# Mutational trials of a minibinder against a Polaromonas DUF2934 domain-containing protein

The target was a DUF2934 domain-containing protein from Polaromonas.

Target sequence: MTPDPTPEPEPAPELSEEKINEAHDAWCRAYEHVWADLSKGAYDKAAVQKAADEHWQRSPKSSPVMVASTEFTKTTQKPDGAG

Starting binder sequence: MSLKEKGEKELKEILEEAKRKLKGDPEKLNYAEQDFEEMLESIDMIVNLGFKEEIIKEIITAMIVGAKIFVKELT

A model of the two together, with the target as the first chain:
């Protein structure tokens, strides 16, 4: 028995659109997870998810934990860590 | 191999590929090395935050893909 060759060339190697979309979803979930943790569940889910998407597109190499922590601190008008 | 060690290994492999592509461009090479150092530090922070292992894996996986996007745009 001889297997038939695959007719189509392989897709783009290491950075497929499928992988990018999976990472985008995971990044945004992590961003929201940090927001939920810091806010004790008192956050605007839709607004946080929109901000996560915008941050991902701006800097996908960034840590979602660091970005979310920084953004959360900005929404508290005077972070308690100074006092 | 732990999630931290696996993530660090993958980031270092991506950096080595980027260094081959950036061999004649010391400014971009320095930029890439600086950003990758920050990514490695972030992995250490992430694993120490007390998330469930599944969440840590998702975050590290997302950072790996983000690093690949960064290198593709830089090179």
């Amino acid at each position: 028995m001889t297997p038939d060759p695959t007719p189509e060339p392989e897709p783009a190697p290491e950075l497929s659109e499928e992988k990018i979309n999976e990472a985008h979803d995971a990044w945004c979930r992590a961003y929201e997870h940090v927001w939920a943790d810091l806010s004790k569940g008192a956050y605007d889910k839709a607004a946080v998810q929109k901000a996560a998407d915008e941050h991902w597109q701006r800097s996908p190499k960034s840590s979602p934990v660091m970005v979310a922590s920084t953004e959360f601190t900005k929404t508290t008008q005077k972070p308690d860590g100074a006092g | 191999m732990s999630l931290k060690e696996k993530g660090e290994k993958e980031l270092k492999e991506i950096l080595e590929e980027a260094k081959r592509k950036l061999k004649g461009d010391p400014e971009k090479l320095n930029y890439a090395e600086q950003d990758f150092e920050e990514m490695l530090e972030s992995i250490d922070m992430i694993v120490n935050l007390g998330f469930k292992e599944e969440i840590i894996k998702e975050i590290i996986t997302a950072m790996i893909v983000g690093a690949k996007i960064f290198v593709k745009e830089l090179t």

All structures and binding outcomes described here were computed, and none was measured.

(1) I59Y was predicted to weaken binding relative to the starting design. Ile59, in binder helix 3, had rested against target Ala30 and Pro64, whereas the tyrosine could not be placed with confidence. A surface formed by such compact side chains may have lacked room for an aromatic ring. The starting sequence remained the working design.

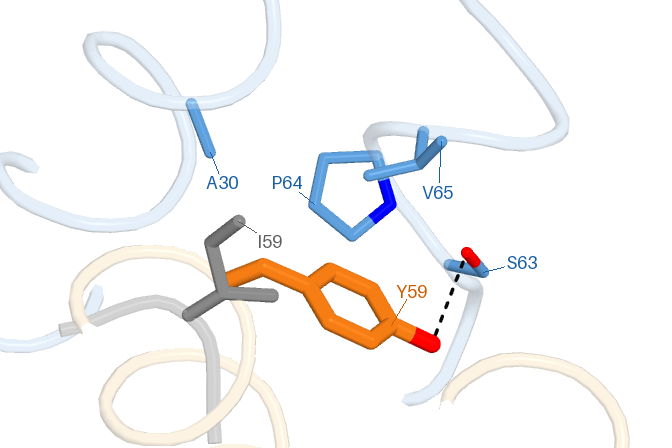
Binder mutation I59Y, with the old side chain in gray, the new one in orange, and target Ala30, Ser63, Pro64 and Val65 in blue. Each close-up shows one of several predicted models, with close polar atoms joined by dashes; the description keeps to bonds found in a majority of the models.

(2) F51Y increased predicted affinity. Phe51, in a binder loop, had lain against target His33 and Val34. Tyrosine preserved these contacts and also reached target Asp37, forming a hydrogen bond. The added hydroxyl probably helped by engaging the carboxylate without sacrificing ring packing. The mutation was carried forward.

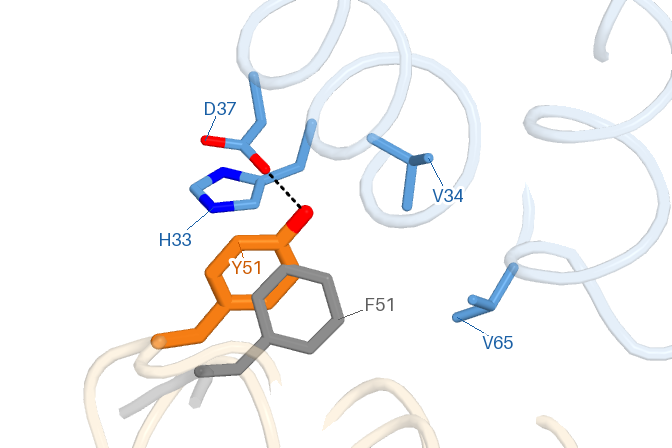
F51Y with target His33, Val34, Asp37 and Val65.

(3) A62I+M63W was predicted to weaken binding greatly. In binder helix 3, Ala62 had contacted target Ala26 and Trp27, and Met63 had contacted target Ser63. Neither replacement had a reliable modelled position. Both added bulk, so crowding was a plausible cause, although their effects could not be separated. The pair was discarded.

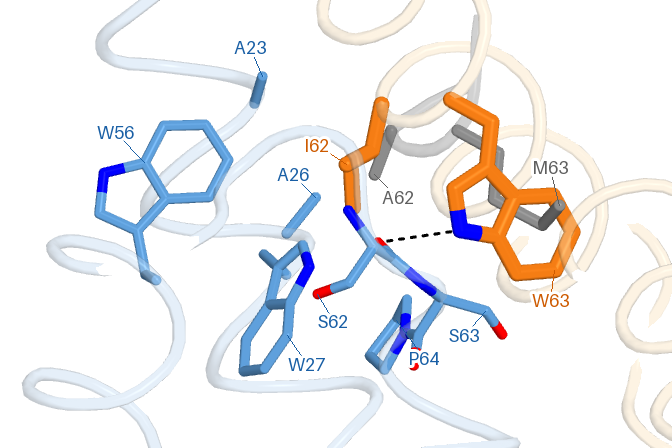
A62I+M63W with target Ala23, Ala26, Trp27, Trp56, Ser62, Ser63 and Pro64.

(4) I46T+K72R was predicted to strengthen binding. In binder helix 2, the smaller, more polar Thr46 maintained the isoleucine's contact with target Val65. In helix 3, Arg72 settled against target Leu15, which Lys72 had only grazed. The fuller contact may have contributed, but this trial isolated neither mutation. Both entered the working design.

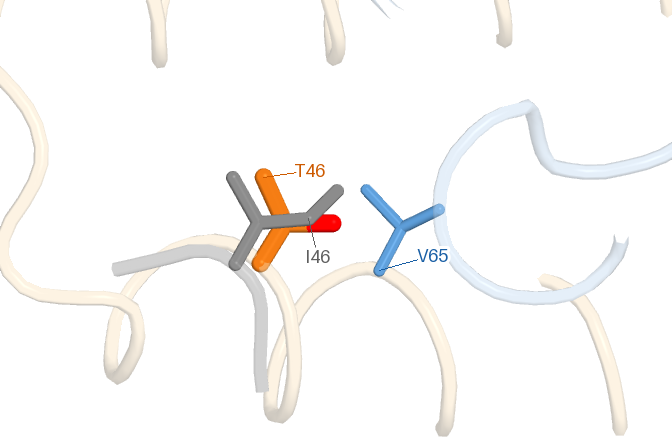
I46T with target Val65.

(5) K9R left predicted affinity essentially unchanged. Neither lysine nor arginine at this position in binder helix 1 made a lasting contact with the target, and the exchange preserved the positive charge. Lys9 was retained.

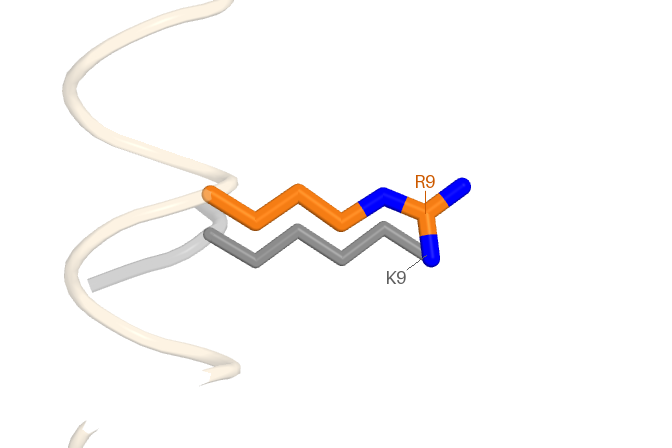
K9R, with no target residue near enough to be drawn.

(6) With L49M+E73R, predicted affinity increased. Met49, in binder helix 2, lay against target Val65 as leucine had. In helix 3, Glu73 had lacked a stable target partner, whereas Arg73 hydrogen-bonded to the backbone of target Gln57. Arginine can donate such a bond to a carbonyl, which a charged glutamate cannot, although the benefit could not be assigned to either mutation alone. Elsewhere, binder Ala62 gained contact with target Ala23, while binder Tyr51 and Ile59 lost packing against target Asp37 and Val65, respectively. Both mutations were kept.

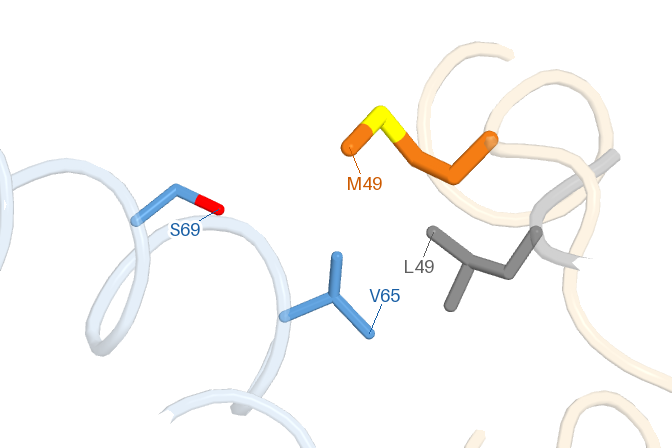
L49M with target Val65 and Ser69.

(7) M45F was predicted to strengthen binding. Met45, in binder helix 2, had contacted only target Met66, while phenylalanine extended across target Val65, Met66 and Ser69. The broad, rigid ring probably covered this largely nonpolar helical patch more completely. Binder Tyr51 also recovered its packing against target Asp37. Phe45 joined the working design.

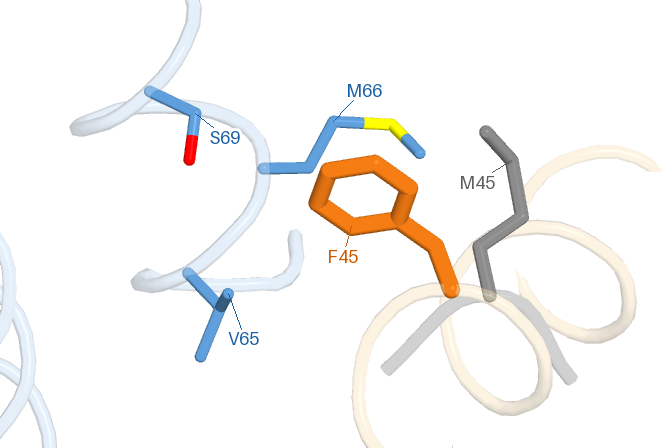
M45F with target Val65, Met66 and Ser69.

(8) A62G sharply decreased predicted affinity. Ala62, in binder helix 3, had sat against target Ala23, but glycine only skimmed target Ala23, Trp27, Trp56 and Pro60. Binder Thr46 lost a hydrogen bond that it made to target Ser63 in the working design, and binder Met49 and Tyr51 lost contact with target Val65. New contacts from binder Ile59 to target Val65 and from binder Met63 to target Pro64 did not compensate. Removing the methyl group may have loosened both the fit and the helix. Ala62 was retained.

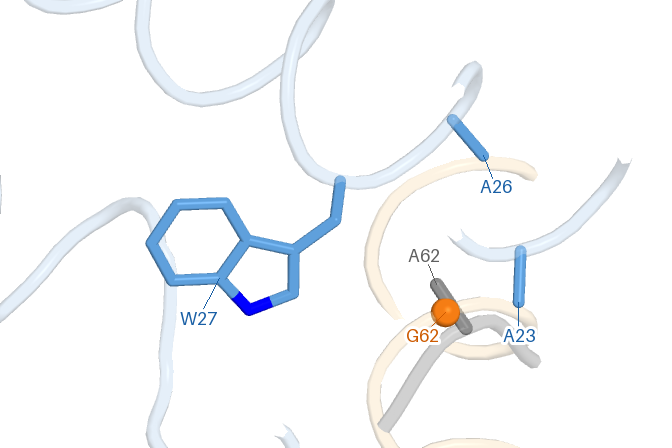
A62G with target Ala23, Ala26 and Trp27.

(9) V65K was predicted to weaken binding greatly. Binder Val65, in helix 3, had contacted target Ala23, and lysine kept that contact while adding a salt bridge to target Glu22. However, binder Thr46 lost its hydrogen bond to target Ser63, and binder Tyr51 lost contact with target His33. Binder Ala62 shifted from target Ala23 to Ala26, and binder Ile59 gained contact with target Val65. Accommodating a long, charged side chain apparently cost more than the salt bridge returned. The mutation was discarded.

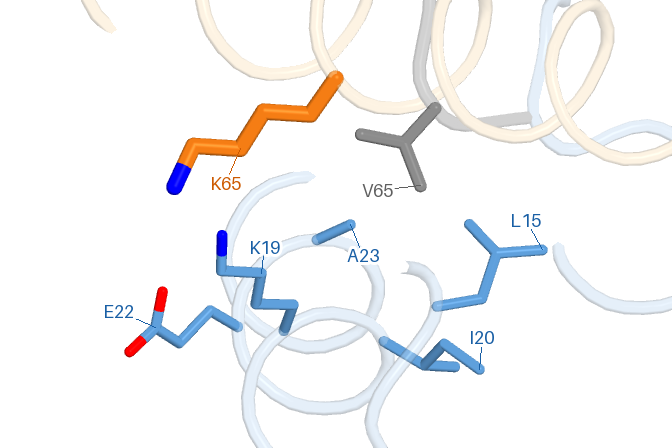
V65K with target Leu15, Lys19, Ile20, Glu22 and Ala23.

(10) G66N decreased predicted affinity. Gly66, in binder helix 3, had only brushed target Pro60 and Lys61. Asparagine reached target Trp56, and binder Ser42 gained contact with target Ser63. In exchange, binder Met63 and Ile69 lost contact with target Ser62 and Pro60, respectively, and binder Arg73 lost its bond to the target Gln57 backbone. A side chain here may have held the helix away from the target loop. Gly66 was retained.

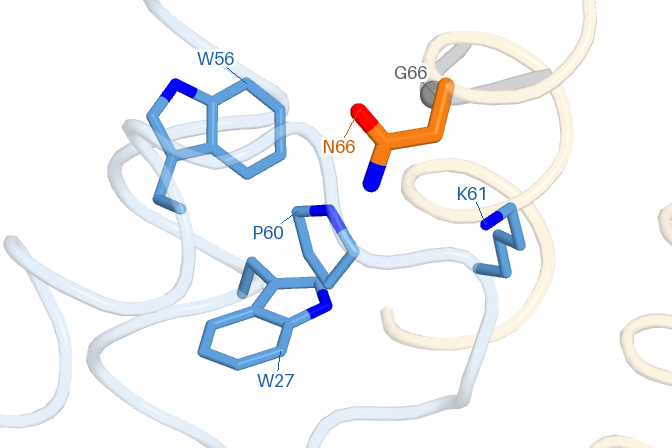
G66N with target Trp27, Trp56, Pro60 and Lys61.

(11) Y51N was predicted to weaken binding. From the binder loop, Tyr51 had contacted target His33, Val34, Asp37 and Val65 and hydrogen-bonded to Asp37. Asparagine made only a marginal contact with target Val65. Although capable of hydrogen bonding, it was probably too short to reach the carboxylate or replace the ring's surface. The working design was unchanged.

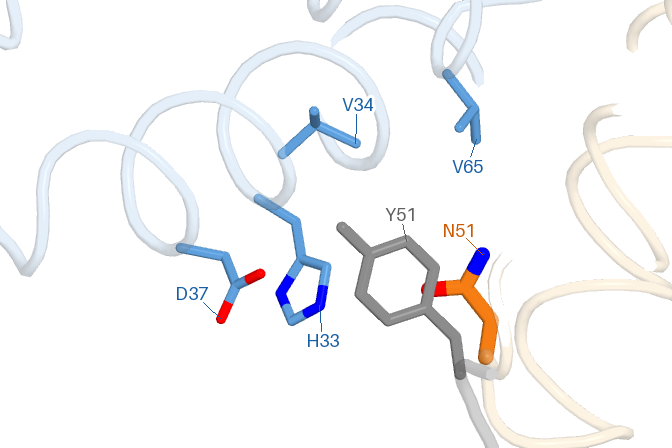
Y51N with target His33, Val34, Asp37 and Val65.

(12) With Y51F, a return to the starting residue, predicted affinity decreased. Phenylalanine still met target His33 and Val65, but the contacts with target Val34 and Asp37 disappeared, including the hydrogen bond. Together with trials 2 and 11, this suggested that the loop position benefited from a hydroxyl held at the far end of a ring. Tyr51 stayed.

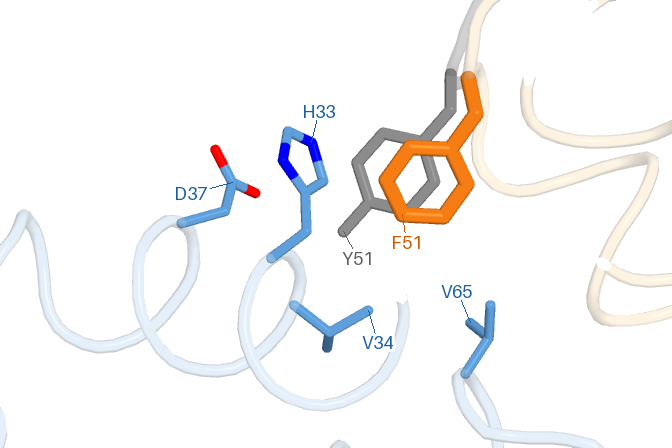
Y51F with target His33, Val34, Asp37 and Val65.

(13) K23R+D35E was predicted to strengthen binding. Position 23, in a binder loop, had no persistent target contact with either residue. In helix 2, Glu35 lay against target Lys61 and formed a salt bridge with it, just as Asp35 had. The contacts therefore did not explain the gain, and neither mutation was tested alone. Both were carried forward.

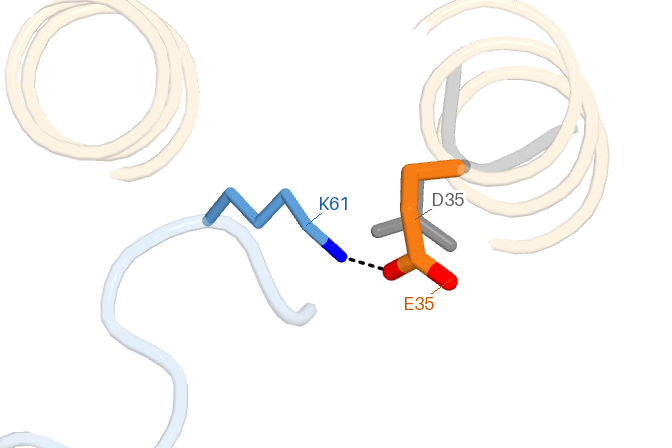
D35E with target Lys61.

(14) G66E+A67I caused a large decrease in predicted affinity. In binder helix 3, Gly66 had lightly touched target Pro60 and Lys61, whereas Glu66 contacted target Trp27 and Trp56 and hydrogen-bonded to Trp27. Binder Ala67 had grazed target Lys61, but Ile67 found no stable partner. Binder Ser42, Ala62 and Val65 gained contacts with target Ser63, Trp27 and Ile20, respectively. As in trial 10, however, binder Met63, Ile69 and Arg73 lost their links to target Ser62, Pro60 and Gln57. This repetition suggested crowding at position 66, although Ile67 may have contributed. The pair was discarded.

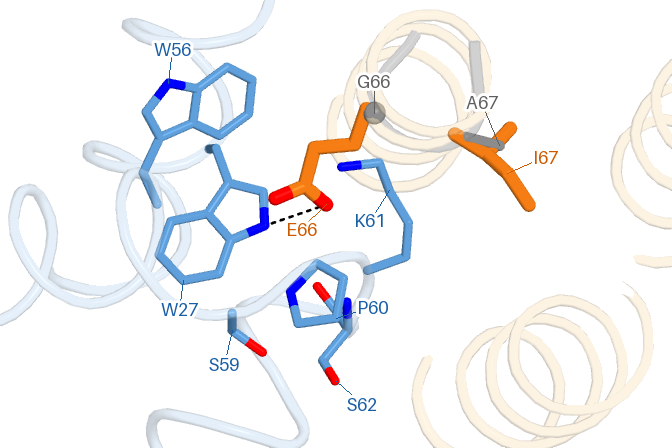
G66E+A67I with target Trp27, Trp56, Ser59, Pro60, Lys61 and Ser62.

(15) T46I, a return to the starting residue, was predicted to weaken binding greatly. Thr46, in binder helix 2, had contacted target Val65 and hydrogen-bonded to target Ser63. Isoleucine touched both but lacked the hydroxyl for that bond, a likely cause of the decrease. Binder Ser42 and Tyr51 also lost packing against target Met66 and Asp37, respectively. Binder Glu17 came near the like-charged target Glu14, while binder Ala62 gained contact with target Trp27. Thr46 was retained.

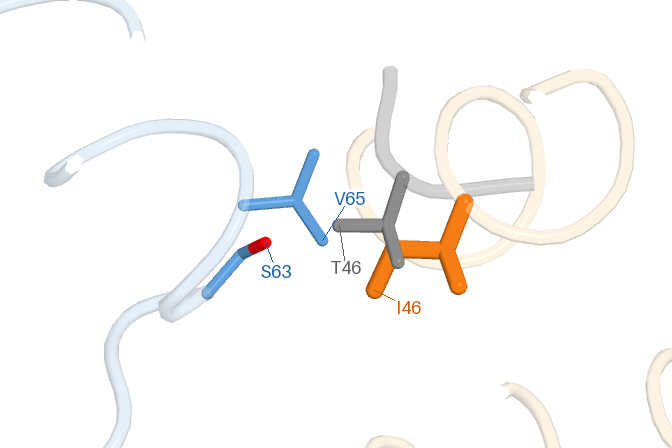
T46I with target Ser63 and Val65.

(16) K6I+K68M left predicted affinity about the same. Position 6, in binder helix 1, made no sustained target contact before or after. In helix 3, Met68 preserved the lysine's contact with target Leu15 but gave up its salt bridge to target Glu14. That bridge may have contributed little, unless the mutations offset each other. Neither was adopted.

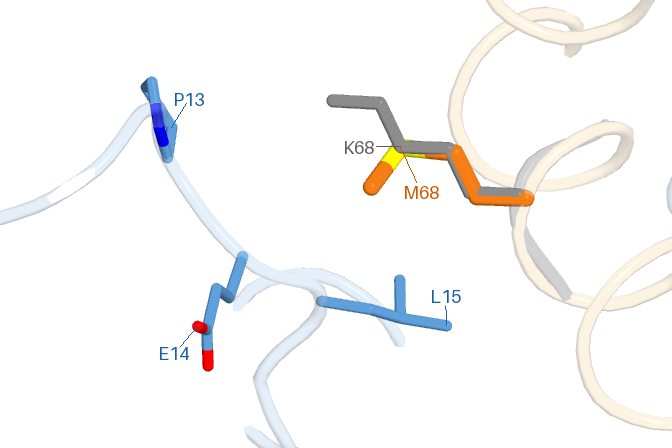
K68M with target Pro13, Glu14 and Leu15.

The best design was the working design from trial 13, which carried K23R+D35E+M45F+I46T+L49M+F51Y+K72R+E73R. Its predicted affinity was far higher than that of the starting design, and its interface was modelled with confidence.

Final binder sequence: MSLKEKGEKELKEILEEAKRKLRGDPEKLNYAEQEFEEMLESIDFTVNMGYKEEIIKEIITAMIVGAKIFVRRLT

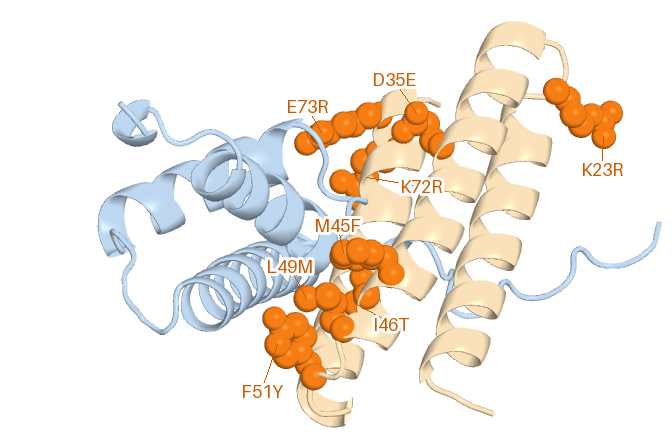
The final complex, with the target in pale blue, the binder in pale orange and side chains differing from the start as orange spheres.

Overall, the predictions favored a binder that covered the nonpolar patch around target Val65 and Met66 and supplied hydrogen bonds nearby. Single mutations supported an aromatic ring at binder position 45, a threonine at 46 bonded to target Ser63, and a tyrosine at 51 that spanned target His33, Val34 and Val65 while bonding to Asp37. Along binder helix 3, they favored compact, uncharged residues: isoleucine at 59 against target Ala30 and Pro64, alanine at 62 and valine at 65 against target Ala23, and glycine at 66 beside target Pro60 and Lys61.

Support came only from paired mutations for binder Glu35 at target Lys61, Met49 at target Val65, Arg72 at target Leu15 and Arg73 at the target Gln57 backbone. Other modelled contacts were never directly tested, including binder Met39 and Phe70 against target Lys61, binder Glu58 in a salt bridge with target Arg29, and binder Ile69 against target Ile20, Trp56 and Pro60.

In the binder, the predictions disfavored removing the hydroxyl at 46 or 51, introducing tyrosine at 59, glycine at 62 or lysine at 65, enlarging 62 and 63 together, and replacing Gly66 in either variant tried. A new salt bridge or hydrogen bond from position 65 or 66 did not raise predicted affinity when established contacts were lost elsewhere.